# Nanobody replacements against an ester cyclase

The target is an ester cyclase from Natrialbaceae, possibly one domain of a larger protein.

Target sequence: MDEDMTFSDPLTEVEGLDDYKDLMRGRLSALPDTDAEFHEIVAEDDVVVVHFTYRGTHEGEYKGIEPTGNKVEGTAVMIDRLKDGKIVERTEEFDTLSWFQQLGVNPAEI

Starting nanobody: QVQLVETGGGLVQPGGSLRLSCTASGFTFSKYPMTWYRQAPGKQRELVAVILSGNGAANYTDSVRGRFTISRDNTKNMVYLQMNSLKPEDTAVYYCNVYFGDSWGQGTQVTVSS

The two are predicted to dock like this:
């Protein structure tokens, strides 16, 4: 990944590789058994699109939500733009309603 | 530490074939998509092929589709690139990597020339 890469998903925007690594570290701390099952990958020019299922168990604090022990599963699409073999931009799309409901959080009460 | 060792390059004539191999270590190989890239002199490194974890689906850039085949052997932690109908424009150093990886091997030189 490029040092100046950008990342966005429906909840978070990050600039720079160090901040992206911190975000991923926080996710792994909260769901240490995080796993991904890849369904489809499409590559055209400098763009790669990946469709996958994420899975994990909520075993640590995440964004102020105490661990619930709940299993979380959903699908996501990741869109990467590459330059010189490095990811310079990553966008991830997933169903935030489903995500919060599985963590036991009422999205209307955010 | 992630380590990647590419082998199998060489000099071939146009229309020839080569099979590249990549040995990977330092991570749980079977969980990650694997990729082949290439870089010709004075050009940016470009994506060639990608294969999903397991014996999953593969995808290719248009310039190699139908001529190159990526495969993997999760029991040996190896990725392969079968290159058929080689053209002079396929001349490059070829690299493998974990799709999300930022560690690189030395690559393997492929030269297609009369």

The starting design has no reliable modelled placement on the target, so no contacts can be assigned to it. All structures and binding outcomes here are computed, and none is measured. Numbering runs sequentially along each chain and follows no antibody scheme. Each step modifies the parent sequence, the best design up to that point.

## Step 1

The binder takes three replacements: K to S at position 31 in CDR1, and L to G at position 52 and N to K at position 59 in CDR2. None of the old residues has a known partner.

Predicted binding is reduced. The placement remains uncertain, so contacts cannot explain the result, and all three are dropped.

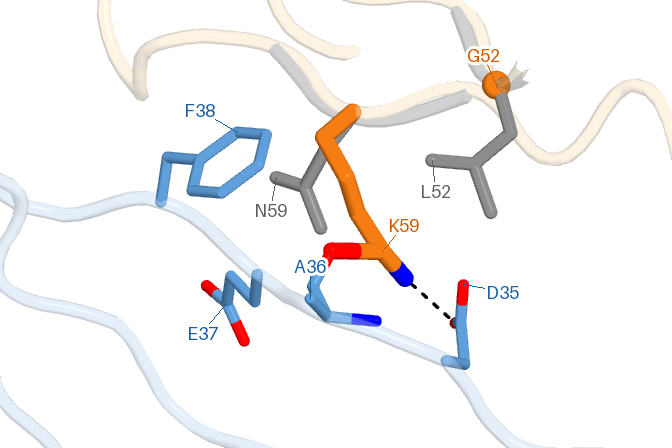
N to K at position 59 and L to G at position 52 near target D35, A36, E37 and F38, with the old binder laid onto the new pose (old side chains gray, new ones orange, target residues blue). Dashes in these pictures mark polar contacts in a single prediction; only those that persist from model to model count as bonds in the text.

## Step 2

The replacements are P to I at position 33 in CDR1, with A to L at position 57 and A to S at position 58 in CDR2. These residues also lack assigned contacts.

The predicted effect is negative. No dependable pose emerges, and the loss cannot be traced to any one change. The starting sequence stays.

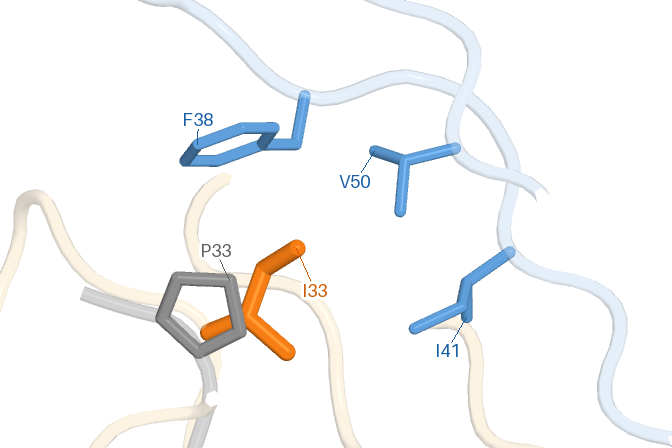
P to I at position 33, with target F38, I41 and V50.

## Step 3

CDR2 changes from S to P at position 53, where the serine has no established partner.

The modelled interface improves. The binder now has a defined placement, with P53 against target F38. Proline restricts the backbone and offers a nonpolar ring to the aromatic side chain, and either could help seat the loop. P53 is carried forward.

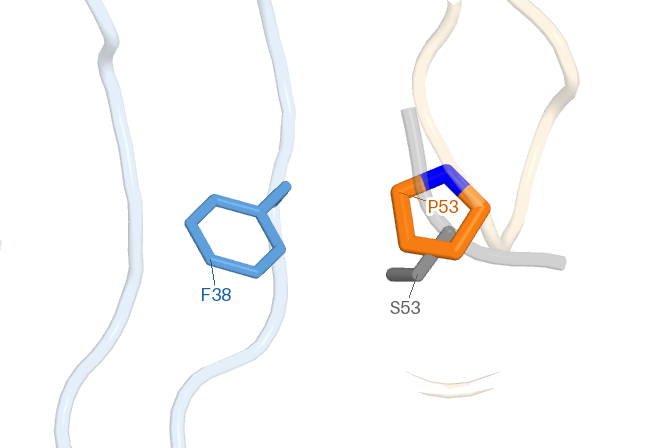
S to P at position 53, with target F38.

## Step 4

P to I at position 33 is now tried alone. In the current parent sequence, this CDR1 proline touches target F38.

Predicted affinity rises. I33 keeps that contact and reaches target I41 and V50, probably covering this hydrophobic strand surface more fully. Binder Y99 also gains contacts with target L82 and I87. I33 is kept: a replacement from a losing group, as in step 2, can help when tried alone in another background.

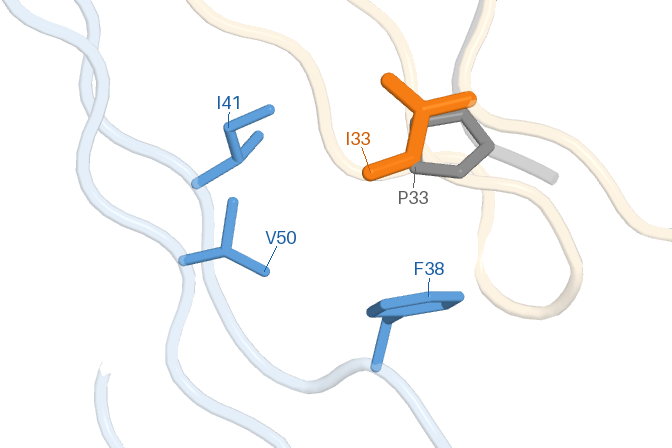
P to I at position 33 in the P53 background, with target F38, I41 and V50.

## Step 5

The replacement is Y to I at position 99 in CDR3. The tyrosine lies against target V48, D80, L82 and I87 and hydrogen-bonds to D80.

The predicted loss is large, and the binder no longer settles into a reliable position. Isoleucine is hydrophobic but lacks the broad ring and the hydroxyl, which suggests that nonpolar character alone is insufficient. Y99 stays.

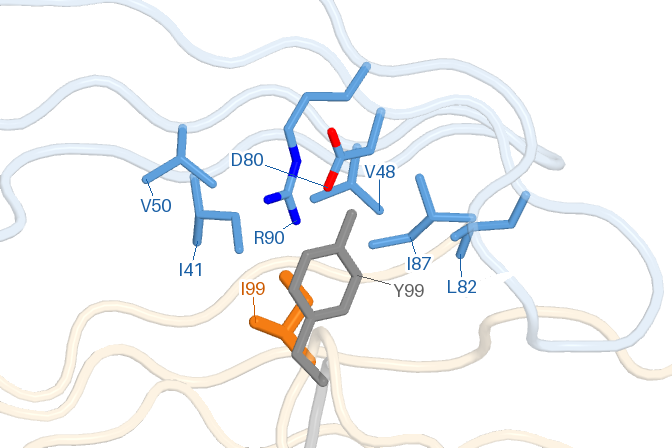
Y to I at position 99, with target V48, D80, L82 and I87 among the residues drawn.

## Step 6

CDR2 takes L to I at position 52. The leucine runs along target F38, H39, E40 and I41.

Predicted binding is essentially unchanged. I52 keeps these partners except E40, while binder W104 loses touch with target G85. Either isomer appears to cover the strand adequately. The parent sequence retains L52.

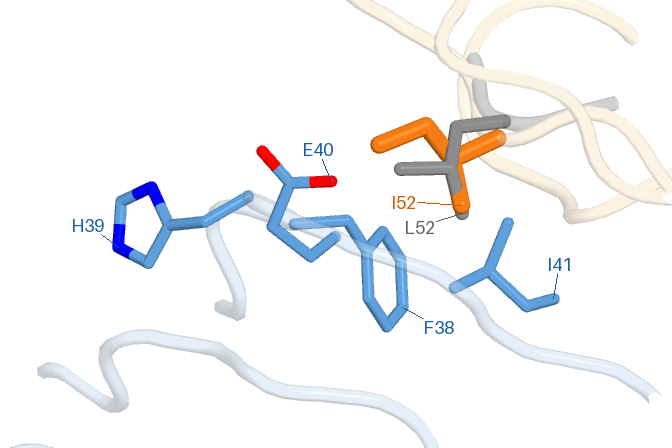
L to I at position 52, with target F38, H39, E40 and I41.

## Step 7

Next is Y to W at position 99, where the tyrosine meets target V48, L82 and I87 and hydrogen-bonds to D80.

The modelled interface deteriorates. Tryptophan keeps the same partners and a hydrogen bond to D80. Binder F100 picks up target M1, and binder Q44 loses target K83. These contacts do not clearly explain the loss, though the bulkier ring may fit less well. Tyrosine is retained.

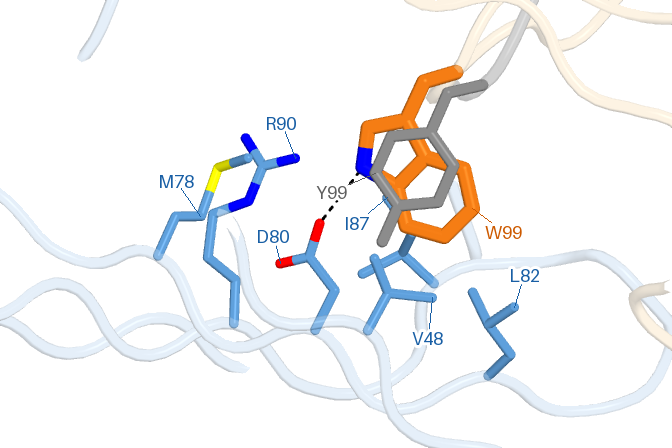
Y to W at position 99, with target V48, M78, D80, L82, I87 and R90.

## Step 8

CDR3 changes from F to E at position 100. The phenylalanine rests against target M78, I87 and R90.

The result is a predicted gain. E100 forms a salt bridge with target R90 and touches M1 and I87, while binder Y37 gains target L82. Pairing with the positive arginine plausibly outweighs the lost M78 contact. E100 joins the parent sequence.

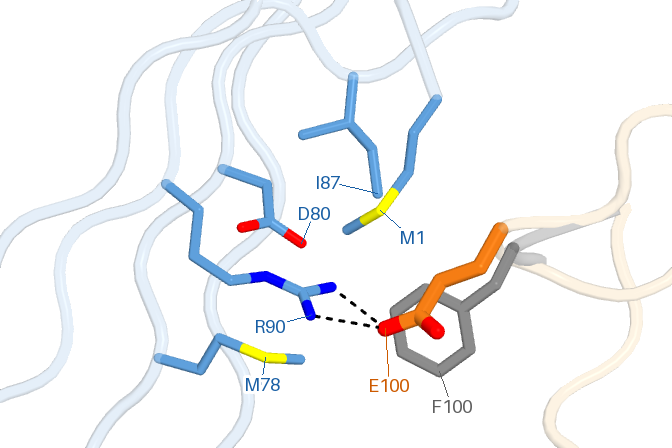
F to E at position 100, with target M1, M78, D80, I87 and R90.

## Step 9

The replacement is P to I at position 53, where the proline contacts target F38.

Predicted affinity falls sharply. I53 still touches F38, but binder L52 loses target H39, and binder N55 loses its hydrogen bond to the H39 backbone. Proline may therefore matter for the shape it gives CDR2. It stays.

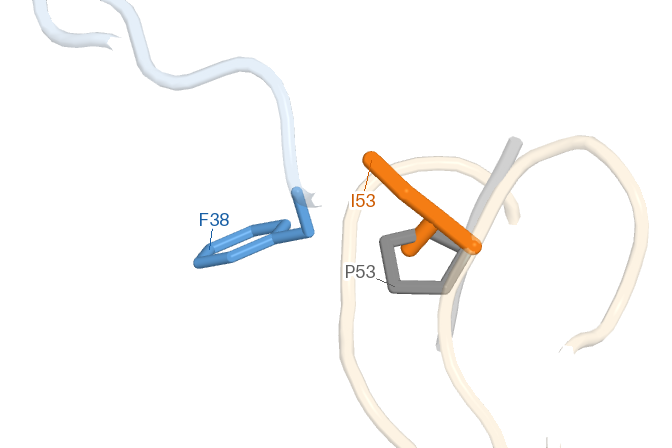
P to I at position 53, with target F38.

## Step 10

CDR1 takes I to V at position 33. The isoleucine spans target F38, I41 and V50.

Predicted binding is reduced. Valine, shorter by one carbon, only grazes I41 and probably lacks the reach to fill this patch. I33 is retained.

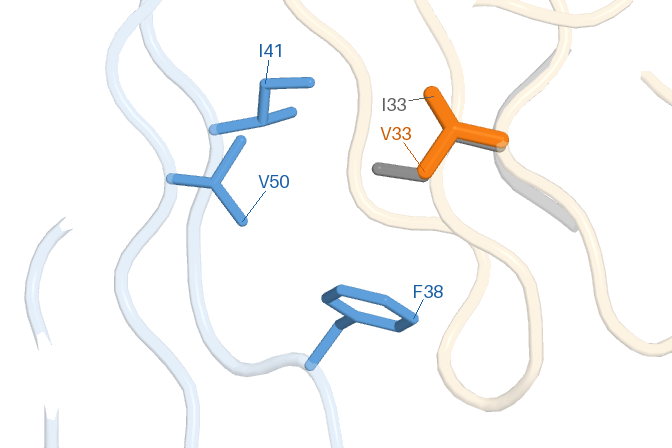
I to V at position 33, with target F38, I41 and V50.

## Step 11

CDR3 changes from D to G at position 102. The aspartate hydrogen-bonds to the backbone of target M1.

The predicted effect is neutral. Glycine has no persistent partner. Binder L47 gains target L82 as binder Y37 loses it, and binder E100 loses target I87. The bond to the chain terminus appears to contribute little, but D102 remains in the parent sequence.

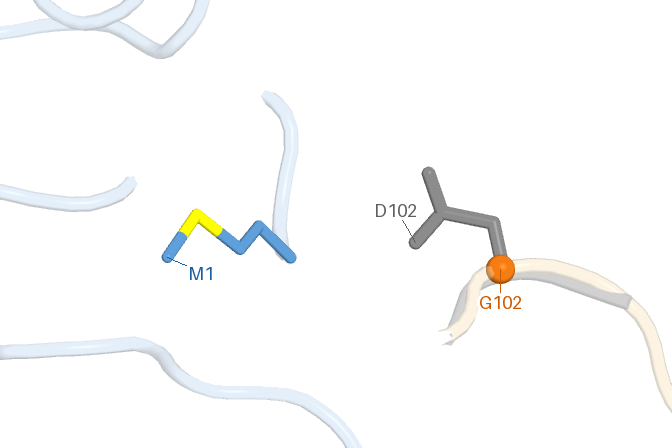
D to G at position 102, with target M1.

## Step 12

Three replacements are combined: I to L at position 33, V to I at position 50 in CDR2, and E to F at position 100. Binder I33 touches target F38, I41 and V50, and binder V50 touches target I41. Binder E100 meets target M1 and I87 and pairs with R90.

The modelled interface deteriorates severely. L33 reaches only F38, I50 still meets I41, and F100 contacts M78, I87 and R90 without a salt bridge. Binder L52 and N55 also lose their hold on target H39. Reversing step 8 and thinning the contacts at position 33 may both contribute, but their shares cannot be separated. None is kept.

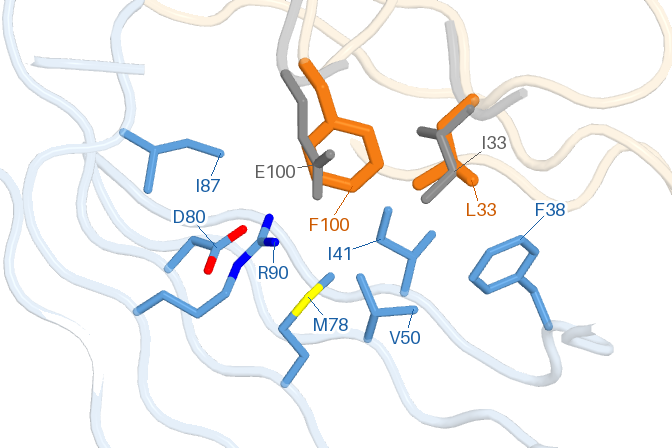
E to F at position 100 and I to L at position 33, with target F38, I41, V50, M78, I87 and R90 among the residues drawn.

## Step 13

The replacement is Y to Q at position 99. The tyrosine bonds to target D80 amid V48, L82 and I87.

The predicted effect is negative. Glutamine keeps V48 and the hydrogen bond but loses L82 and I87. New contacts from binder V50 to target A43 and binder E100 to target R90 do not compensate. With steps 5 and 7, this suggests that the site prefers a ring of tyrosine's size together with a hydrogen-bond donor. Y99 stays.

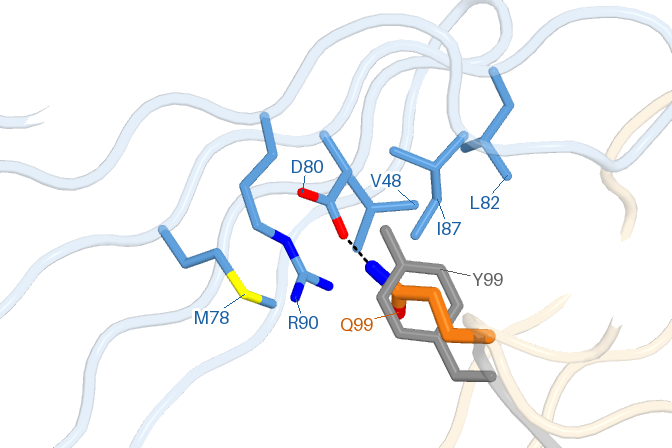
Y to Q at position 99, with target V48, M78, D80, L82, I87 and R90.

## Step 14

CDR3 takes D to S at position 102, where the aspartate bonds to the target M1 backbone.

Predicted affinity holds about level. Serine finds no lasting partner, binder Y37 loses target L82, and binder E100 loses target I87. As with glycine, the M1 bond seems dispensable. The parent sequence is unchanged.

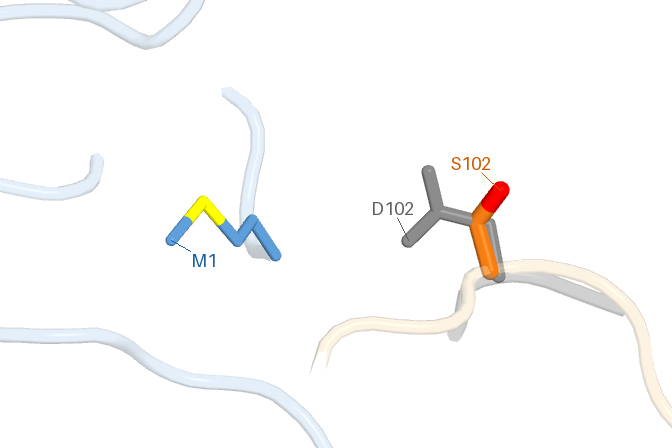
D to S at position 102, with target M1.

## Step 15

CDR2 changes from P to Y at position 53, the residue resting on target F38.

Predicted binding is greatly reduced, although Y53 keeps F38 and adds a hydrogen bond to the target A36 backbone. Contacts do not account for this. Since serine, isoleucine and tyrosine all fare worse than proline, its backbone constraint is a likely explanation. P53 is retained.

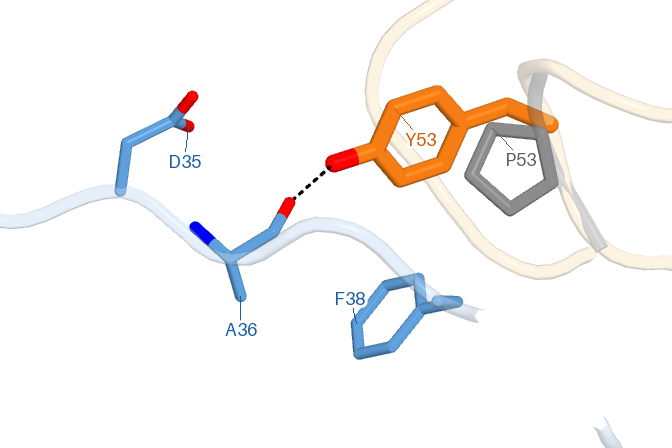
P to Y at position 53, with target D35, A36 and F38.

## Step 16

CDR2 takes L to I at position 52, A to H at position 58, and N to S at position 59. L52 lines target F38 through I41, and A58 only brushes I41. N59 touches target V42 and hydrogen-bonds to the I41 backbone.

Predicted binding is improved. I52 gives up E40, and H58 remains marginal against I41. S59 touches V42 and A43 and bonds to the A43 backbone, as binder R65 now does too. Binder E100 loses target I87. Because I52 alone is neutral in an earlier parent sequence, the new bonds around A43 are a plausible source of the gain, but no variant isolates position 58 or 59. All three are carried forward.

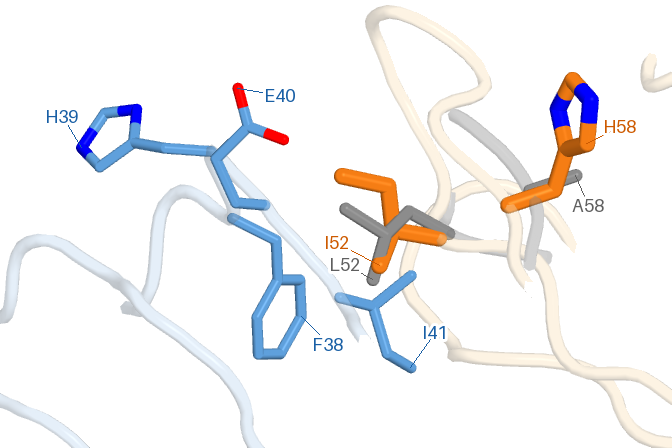
L to I at position 52 and A to H at position 58, with target F38, H39, E40 and I41.

## What this target wants from a binder

The design from step 16 is the best overall, with a confidently modelled interface and far better predicted binding than the start. It carries I33, I52, P53, H58, S59 and E100.

Final sequence: QVQLVETGGGLVQPGGSLRLSCTASGFTFSKYIMTWYRQAPGKQRELVAVIIPGNGAHSYTDSVRGRFTISRDNTKNMVYLQMNSLKPEDTAVYYCNVYEGDSWGQGTQVTVSS

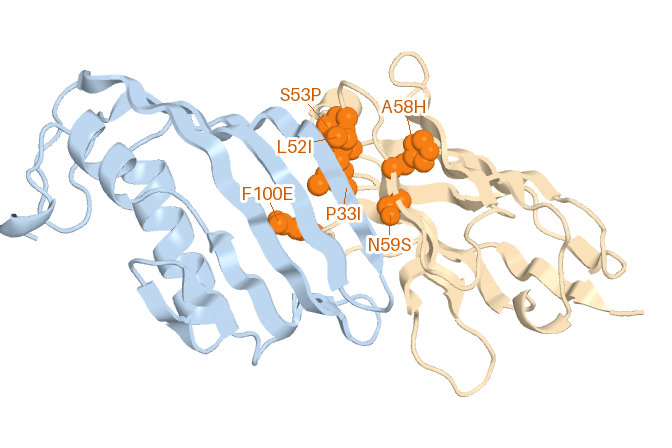
The final complex, with the target pale blue, the binder pale orange, and side chains that differ from the start as orange spheres.

The predictions favor hydrophobic coverage of target F38, I41 and V50, with isoleucine at binder position 33, proline at 53, and leucine or isoleucine at 52. Binder N55, S59 and R65 add hydrogen bonds to the target backbone at H39 and A43.

In CDR3, they favor tyrosine at 99, which covers target V48, L82 and I87 while bonding to D80, and glutamate at 100 opposite target R90. Position 102 tolerates glycine or serine. Binder framework residues Y37, Q44 and R45 meet target L82 through G85, though they are never varied. Binder D62 sits near the like charges of target E44 and D45, a possible but untested liability.

The predictions argue against shortening I33 to valine, giving up P53, returning to phenylalanine at 100, or exchanging Y99 for isoleucine, tryptophan or glutamine.